# Side-chain requirements at the interface of a minibinder with a Pedobacter UPF0225 protein

The target is the UPF0225 protein D7004_06760 from Pedobacter: MNISNCPCGSGLQYENCCQPYHLKVADAPTAEALMRSRYSAFVVADGDYLYETTHPNKRKGNSKDAYLQSAKNTKWLKLEIISAGYDIVEFKAFYLNKKFQTDVLHEKSNFKLIDEKWYYVDGQFY

The starting design is a minibinder of 90 residues: SLEELKEEFKERFKEAIEVIKEAGNENFEGELGEAYSVADYFLENFAKKLGIDADEEVDESELDEEELEKYRLFRELKREFEELIEEARQ

A model of the two together, with the target as the first chain:
Amino acid sequence: MNISNCPCGSGLQYENCCQPYHLKVADAPTAEALMRSRYSAFVVADGDYLYETTHPNKRKGNSKDAYLQSAKNTKWLKLEIISAGYDIVEFKAFYLNKKFQTDVLHEKSNFKLIDEKWYYVDGQFY
Amino acid sequence: SLEELKEEFKERFKEAIEVIKEAGNENFEGELGEAYSVADYFLENFAKKLGIDADEEVDESELDEEELEKYRLFRELKREFEELIEEARQ
Repeated sequence: MNISNCPCGSGLQYENCCQPYHLKVADAPTAEALMRSRYSAFVVADGDYLYETTHPNKRKGNSKDAYLQSAKNTKWLKLEIISAGYDIVEFKAFYLNKKFQTDVLHEKSNFKLIDEKWYYVDGQFY
Repeated sequence: SLEELKEEFKERFKEAIEVIKEAGNENFEGELGEAYSVADYFLENFAKKLGIDADEEVDESELDEEELEKYRLFRELKREFEELIEEARQ
């Protein structure tokens, strides 16, 4: 898929923002960068990236294909970062629900740095 | 009715485009490409509800009246989405 602007809403081109992380050329350097790159992975349906960046203990037996199907089942519209700390990111992600109505996922997500790589752990939903 | 379904999809798409448009000036050009992706998403689902294949090349001379109406409604919604995206650029 050719994407000009990064889906995460950073204002950068995809190839200069999240694509290097999806191609595994670099690791996301912060929890915020990981959150943005995971959102972009949902948009481009990169199930491998979503699986690999989820903390292993939190994958709950889901396969890479399960993450791929999850990404395909939701149409995301935009990402709004509310705040970003060292290992916590609060955001609103707008999407189309099953009735094709605009809805919002409001989450405060926890991240963990393990062996110099950031992982998504879990989140509090509003 | 099928016409009512088309109008519902049109209204839902209008709502979605307003959210995309609110993403900001730097993101609007990229979000406009996203608007076409969202439009395709709506159109694929509209086609499913009509029972037609959105990607299928169709010879209209081979369609009965019911099928012809479904394809006509699909193309009409597609055109309306393209117009809404172009209006959002302003």

The site lies mainly on the target's strands, where the hydrophobic L77, F94, L96 and F100 are accompanied by K78, Q101 and T102. Target loops contribute N5, K75 and W76. On binder helix 1, F9 and R12 rest against target F100, while A16, V19 and I20 meet target L77, and E22 forms a salt bridge with target K78. On helix 2, S37 hydrogen-bonds to target K75, V38 touches target L77, and Y41, F42 and N45 gather around target F100.

All structures and binding effects described here are predicted by computation, and none is measured experimentally. Each step mutates the template, meaning the best design so far. Residues belong to the binder unless assigned to the target.

## The two helices over target K75, L77 and F100

The first step, S37P, is predicted to be tolerated, with no real gain, so the template is unchanged. Proline lacks the serine hydroxyl, and the hydrogen bond to target K75 gives way to a glancing contact. That bond appears dispensable in the starting design.

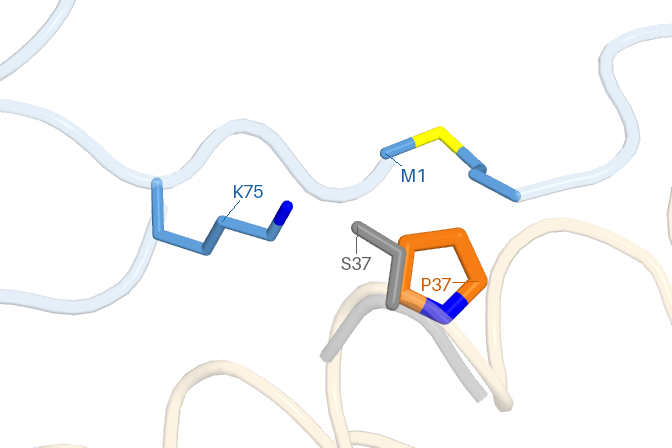
S37P beside target M1 and K75, with the old side chain in gray, the new one in orange and target residues in blue. The close-ups each come from a single predicted structure, whose polar contacts are dashed; a bond that most other predictions lack is treated as absent in the text.

A16M/Y41R is expected to be a much weaker binder and is discarded. In the template, A16 sits against target L77 and Y41 spans target K75, L96 and F100. The variant cannot be placed reliably, so its contacts are unknown. Methionine may crowd a small space, and arginine would bring positive charge near target K75, but the two effects cannot be separated.

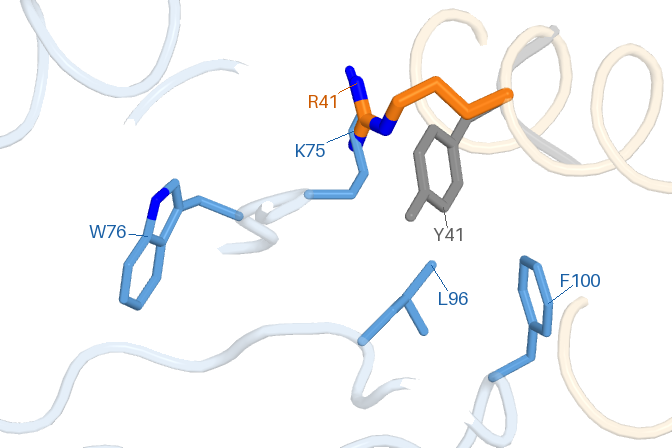
Y41R, with the variant overlaid on the template's pose, near target K75, W76, L96 and F100.

The pair A16F/E31I is predicted to be severely damaging, and again no dependable binding mode emerges. E31 is a loop residue with no persistent target contact at this stage. Suspicion therefore falls more on the phenyl ring introduced where alanine meets target L77, although an effect on the loop remains possible.

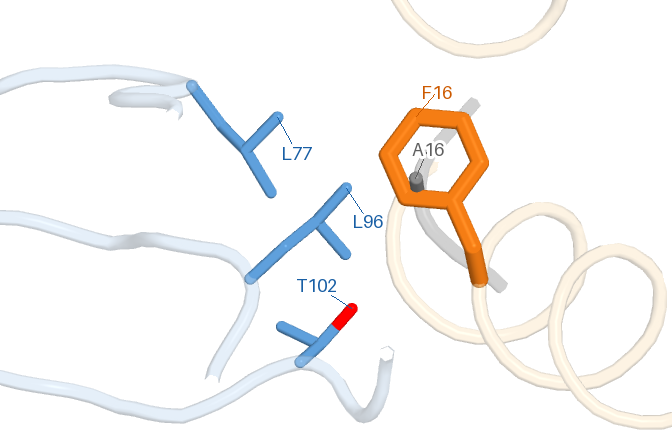
A16F among target L77, L96 and T102.

With F42L, the design is expected to be a much stronger binder, and it becomes the template. Leucine contacts target L96 and F100 just as phenylalanine does, while I20 eases away from target L77. These contacts alone do not explain the gain. A smaller, branched side chain may simply fit this hydrophobic surface better than a rigid ring.

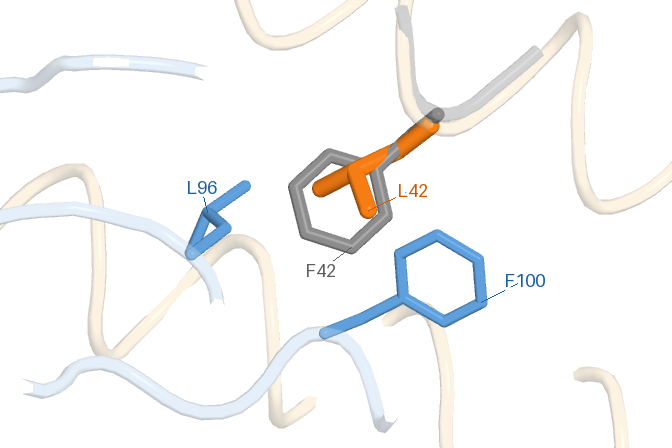
F42L against target L96 and F100.

E15F/L42A is predicted to be highly damaging and is not kept. Position 15 only grazes target T102 with either side chain. Alanine at 42, however, no longer reaches target L96 or F100, and the binder shifts, bringing V38 against target K75. The likeliest reading is that position 42 needs enough bulk to hold helix 2 in place.

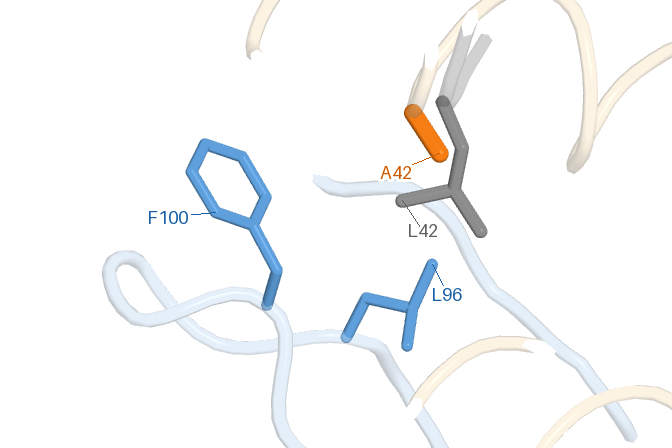
L42A with target L96 and F100.

R12N/N27S is predicted to be advantageous, and both mutations enter the template. Asparagine keeps the contacts that arginine makes with target F100 and Q101 and adds a hydrogen bond to the backbone of target F100. E15 also settles against target T102. Position 27 has no lasting target contact before or after, which points to the short amide at 12 without isolating it.

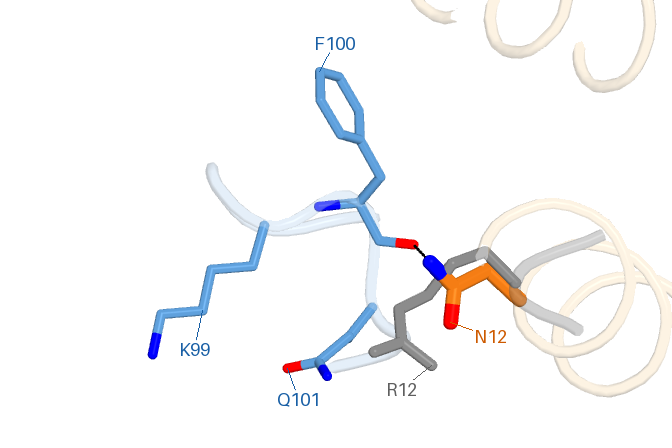
R12N alongside target K99, F100 and Q101.

The next variant, A16M/K49F, is expected to be a far weaker binder. It has no trustworthy modelled position from which to read new contacts. In the template K49 only brushes target F100, whereas A16 lies directly on target L77. Enlarging position 16 has now accompanied a large loss with three different partners, suggesting that there is little room there.

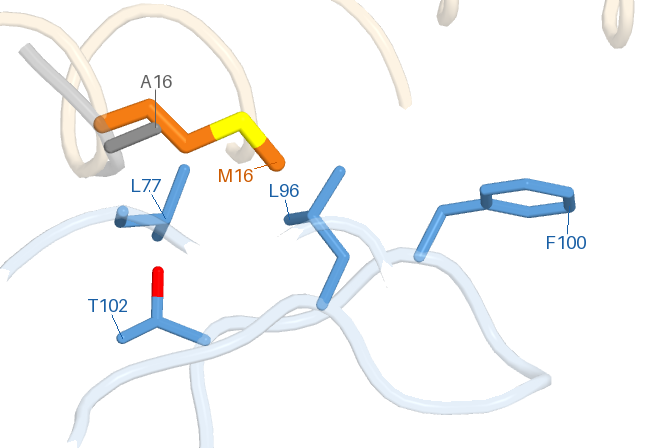
A16M amid target L77, L96, F100 and T102.

## Polar positions around the hydrophobic patch

On its own, S37W is predicted to be severely damaging. The hydrogen bond to target K75 disappears, and the indole lies against target I3 instead. Because proline gives up the same bond without evident cost in the starting design, the bulk of tryptophan is the more plausible cause. Serine stays.

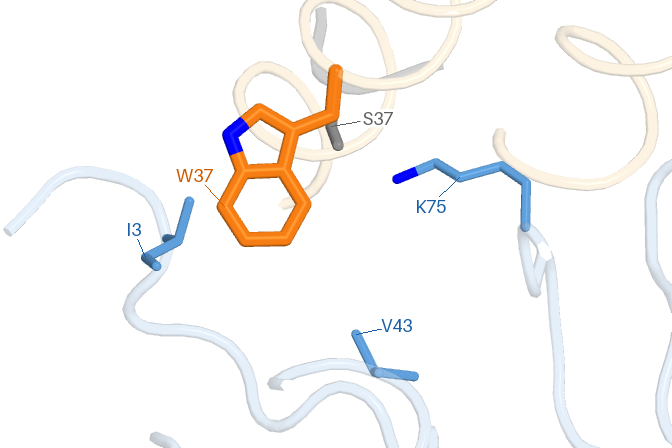
S37W near target I3, V43 and K75.

A much weaker binder is also expected from I20M/N45L. Methionine makes fuller contact with target L77, and leucine, like asparagine, touches target F100. Yet V19 loses its contact with target L77, and both Y41 and L42 lose theirs with target F100. The new side chains seem to disturb the existing packing, and neither is retained.

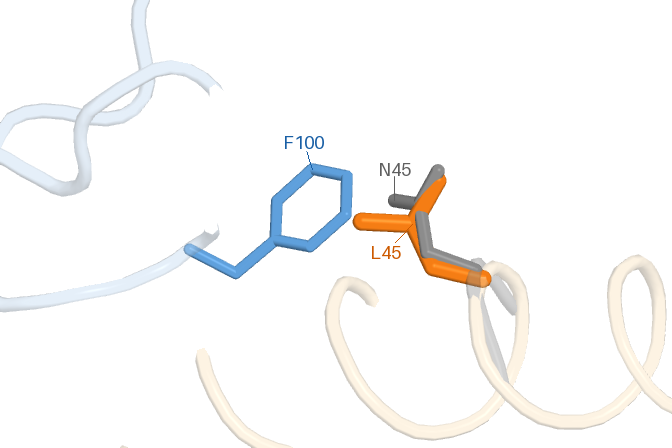
N45L next to target F100.

N12R/I20V is predicted to be tolerated but offers no advantage, leaving the template as it is. Arginine still meets target F100 and Q101, though the backbone hydrogen bond is lost, as is the contact of E15 with target T102. Valine at 20 meanwhile engages target L77 more fully. Either this compensates, or asparagine at 12 matters less than the R12N/N27S step suggests.

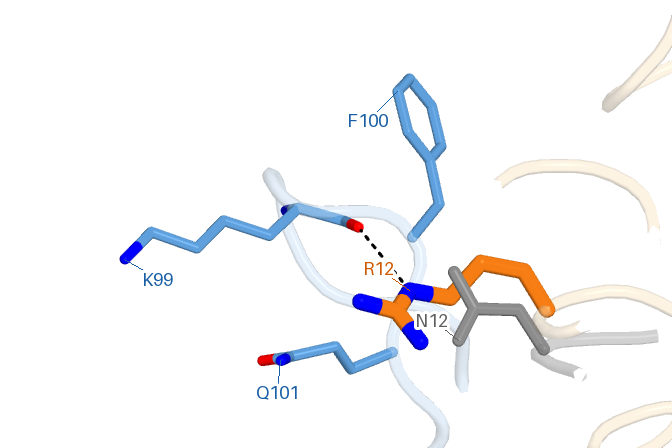
N12R beside target K99, F100 and Q101.

K6A/E34N is expected to be a stronger binder and is adopted as the template. Position 6 makes no consistent target contact as lysine or alanine. At 34, a glutamate that merely skims target W76 and L77 becomes an asparagine hydrogen-bonded to the backbone of target L77. A short amide, able both to donate and to accept hydrogen bonds, is well suited to exposed strand backbone.

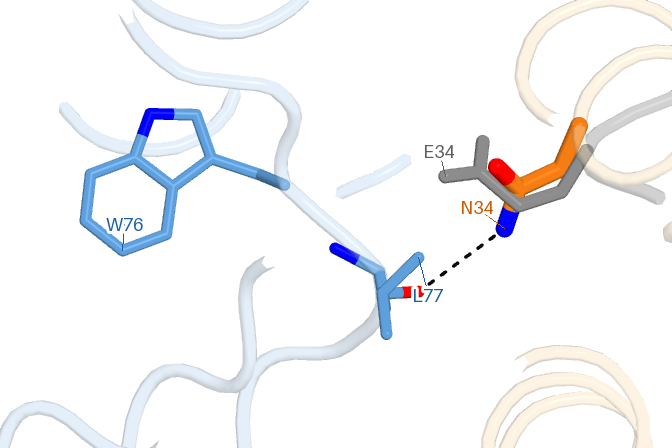
E34N with target W76 and L77.

E15R/N34E is predicted to be damaging and is set aside. Arginine at 15 preserves the contact with target T102, and I20 gains one with target L77, but the restored glutamate at 34 forfeits the backbone hydrogen bond. This supports a role for N34, though the charge reversal at 15 may contribute.

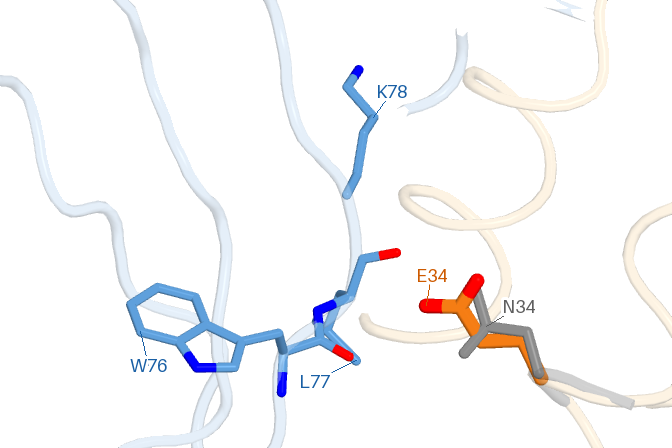
N34E alongside target W76, L77 and K78.

## The strand surface from target K78 to T102

The combination E15P/Y41D is expected to be a far weaker binder, and no reliable complex is obtained. Proline replaces the residue touching target T102 and may distort helix 1. Aspartate removes the ring that covers target K75, L96 and F100 and would put a charge against hydrophobic side chains. Either could account for the loss.

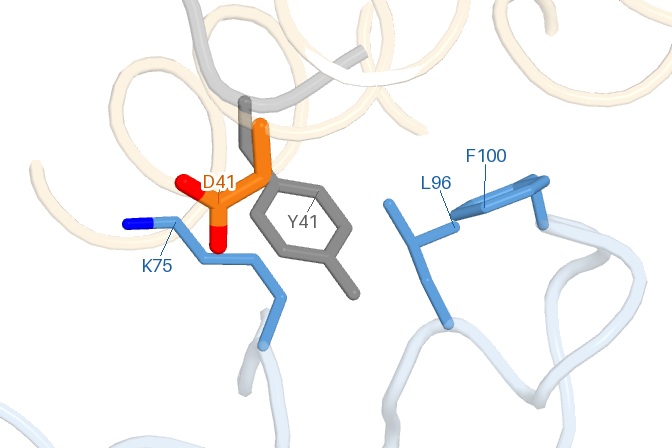
Y41D, with the variant superimposed on the template's pose, near target K75, L96 and F100.

E22D/Y41F is predicted to be tolerated, without displacing the template. Aspartate maintains the salt bridge to target K78, and phenylalanine keeps tyrosine's contacts with target K75, L96 and F100. The tyrosine hydroxyl and the extra length of glutamate thus appear unnecessary when the ring and the charge are preserved.

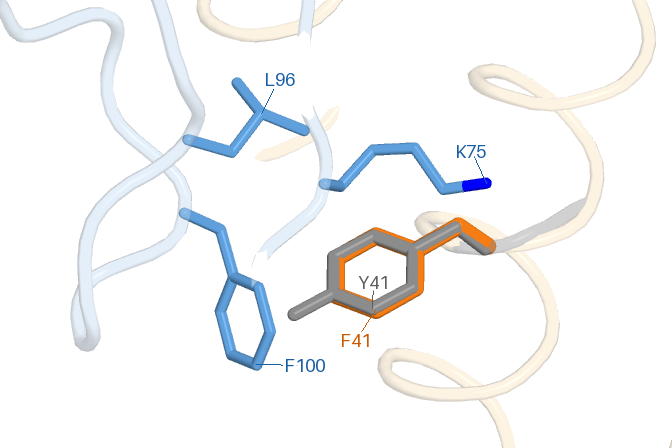
Y41F against target K75, L96 and F100.

For N12V/E15Y, the predicted effect is severely damaging. Valine touches target L96 and F100, but gives up the backbone hydrogen bond and the contact with target Q101. Tyrosine at 15, despite its size, scarcely reaches target T102. Greater hydrophobicity seems a poor substitute for the polar pair along this stretch of strand.

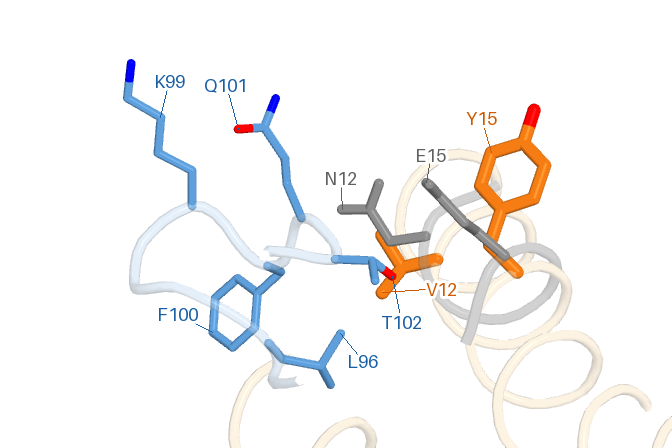
N12V/E15Y facing target L96, K99, F100, Q101 and T102.

A16I/V19M is expected to be a much weaker binder. Both side chains keep their partners and extend their reach, isoleucine to target L96 and methionine to target T102, while E31 comes to rest against target N5. However, N12 no longer packs against target F100, E15 leaves target T102, and the salt bridge from E22 to target K78 breaks. Extra bulk plausibly props helix 1 away from its partners on either side.

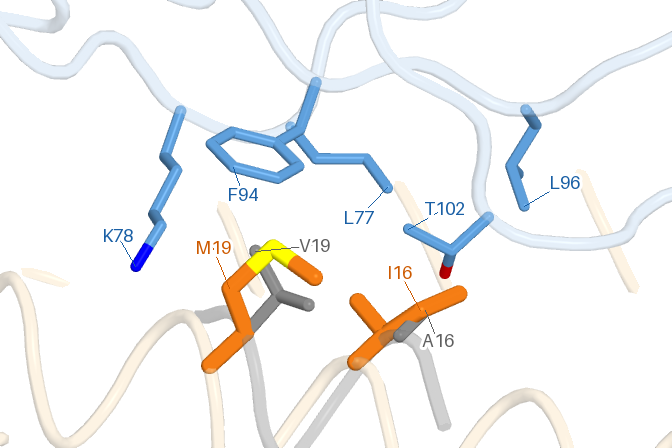
A16I/V19M over target L77, K78, F94, L96 and T102.

N12W/E31N is predicted to be damaging. Tryptophan retains contact with target F100 and Q101 but lacks asparagine's bond to the backbone. In the loop, E31 hydrogen-bonds to target N5 in the current template, and its replacement does not. K49 also loses contact with target F100, so the cost may have several sources.

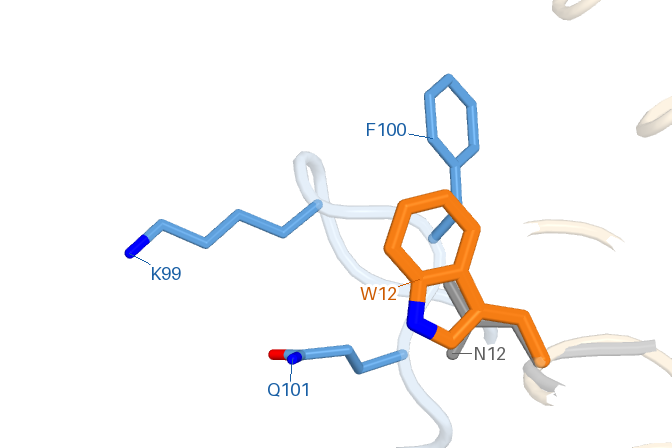
N12W near target K99, F100 and Q101.

A weaker binder is expected from E15L/V19D. Leucine makes only marginal contact with target T102. Aspartate at 19 stays against target L77 and K78 and forms a salt bridge with the latter, but loses target F94, while A23 parts from target K78. The new charge pair apparently does not repay the lost packing, perhaps because a carboxylate is costly to bury.

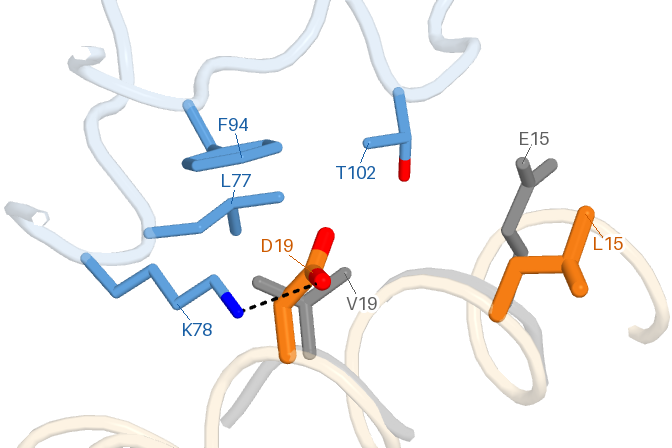
E15L/V19D with target L77, K78, F94 and T102.

The single mutation L42W is predicted to be highly damaging, so leucine remains. Tryptophan still contacts target L96 and F100, although K49 is drawn off target F100. Since phenylalanine also reaches both partners and fares much worse than leucine, size and shape seem to matter more here than contact alone.

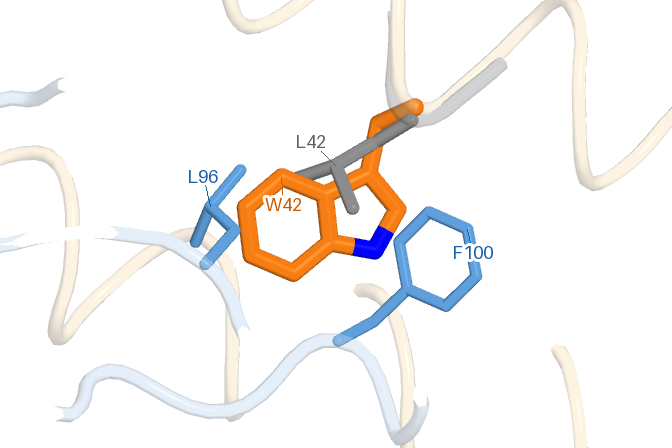
L42W against target L96 and F100.

## The interface as a whole

The best design carries K6A/R12N/N27S/E34N/F42L. It is expected to be a much stronger binder than the starting design, and its interface is predicted with confidence.

Its sequence is: SLEELAEEFKENFKEAIEVIKEAGNESFEGELGNAYSVADYLLENFAKKLGIDADEEVDESELDEEELEKYRLFRELKREFEELIEEARQ

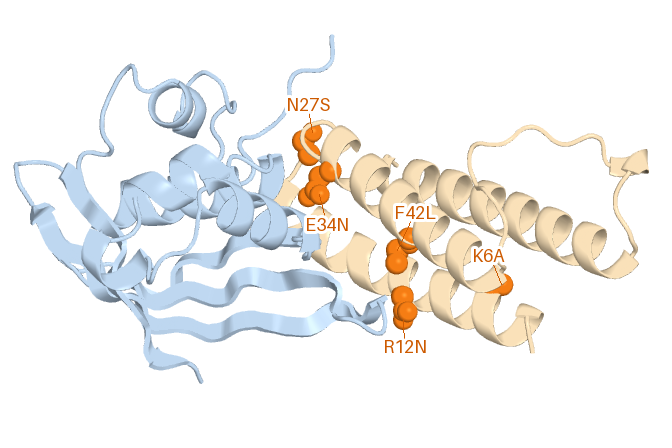
The whole final complex, with the target in pale blue, the binder in pale orange and side chains that differ from the start as orange spheres.

The predictions favor closely fitted hydrophobic side chains over target L77, F94, L96 and F100. The clearest preference is for leucine at binder position 42, the only gain traced to a single mutation. Beside it, position 41 is well served by tyrosine or phenylalanine. On helix 1, the favored residues are a small alanine at 16 and a compact valine at 19, although this evidence comes from paired mutations.

Around this core, the predictions favor modest polar groups: asparagine at 34 for the backbone of target L77 and, less certainly, asparagine at 12 for the backbone of target F100. Either acidic residue at 22 can pair with target K78, and serine or proline is acceptable at 37. The predictions argue against enlarging positions 16 or 37, placing an aromatic residue or alanine at 42, and introducing charge at 19 or 41. They also disfavor new contacts gained at the expense of the packing already made by neighboring residues.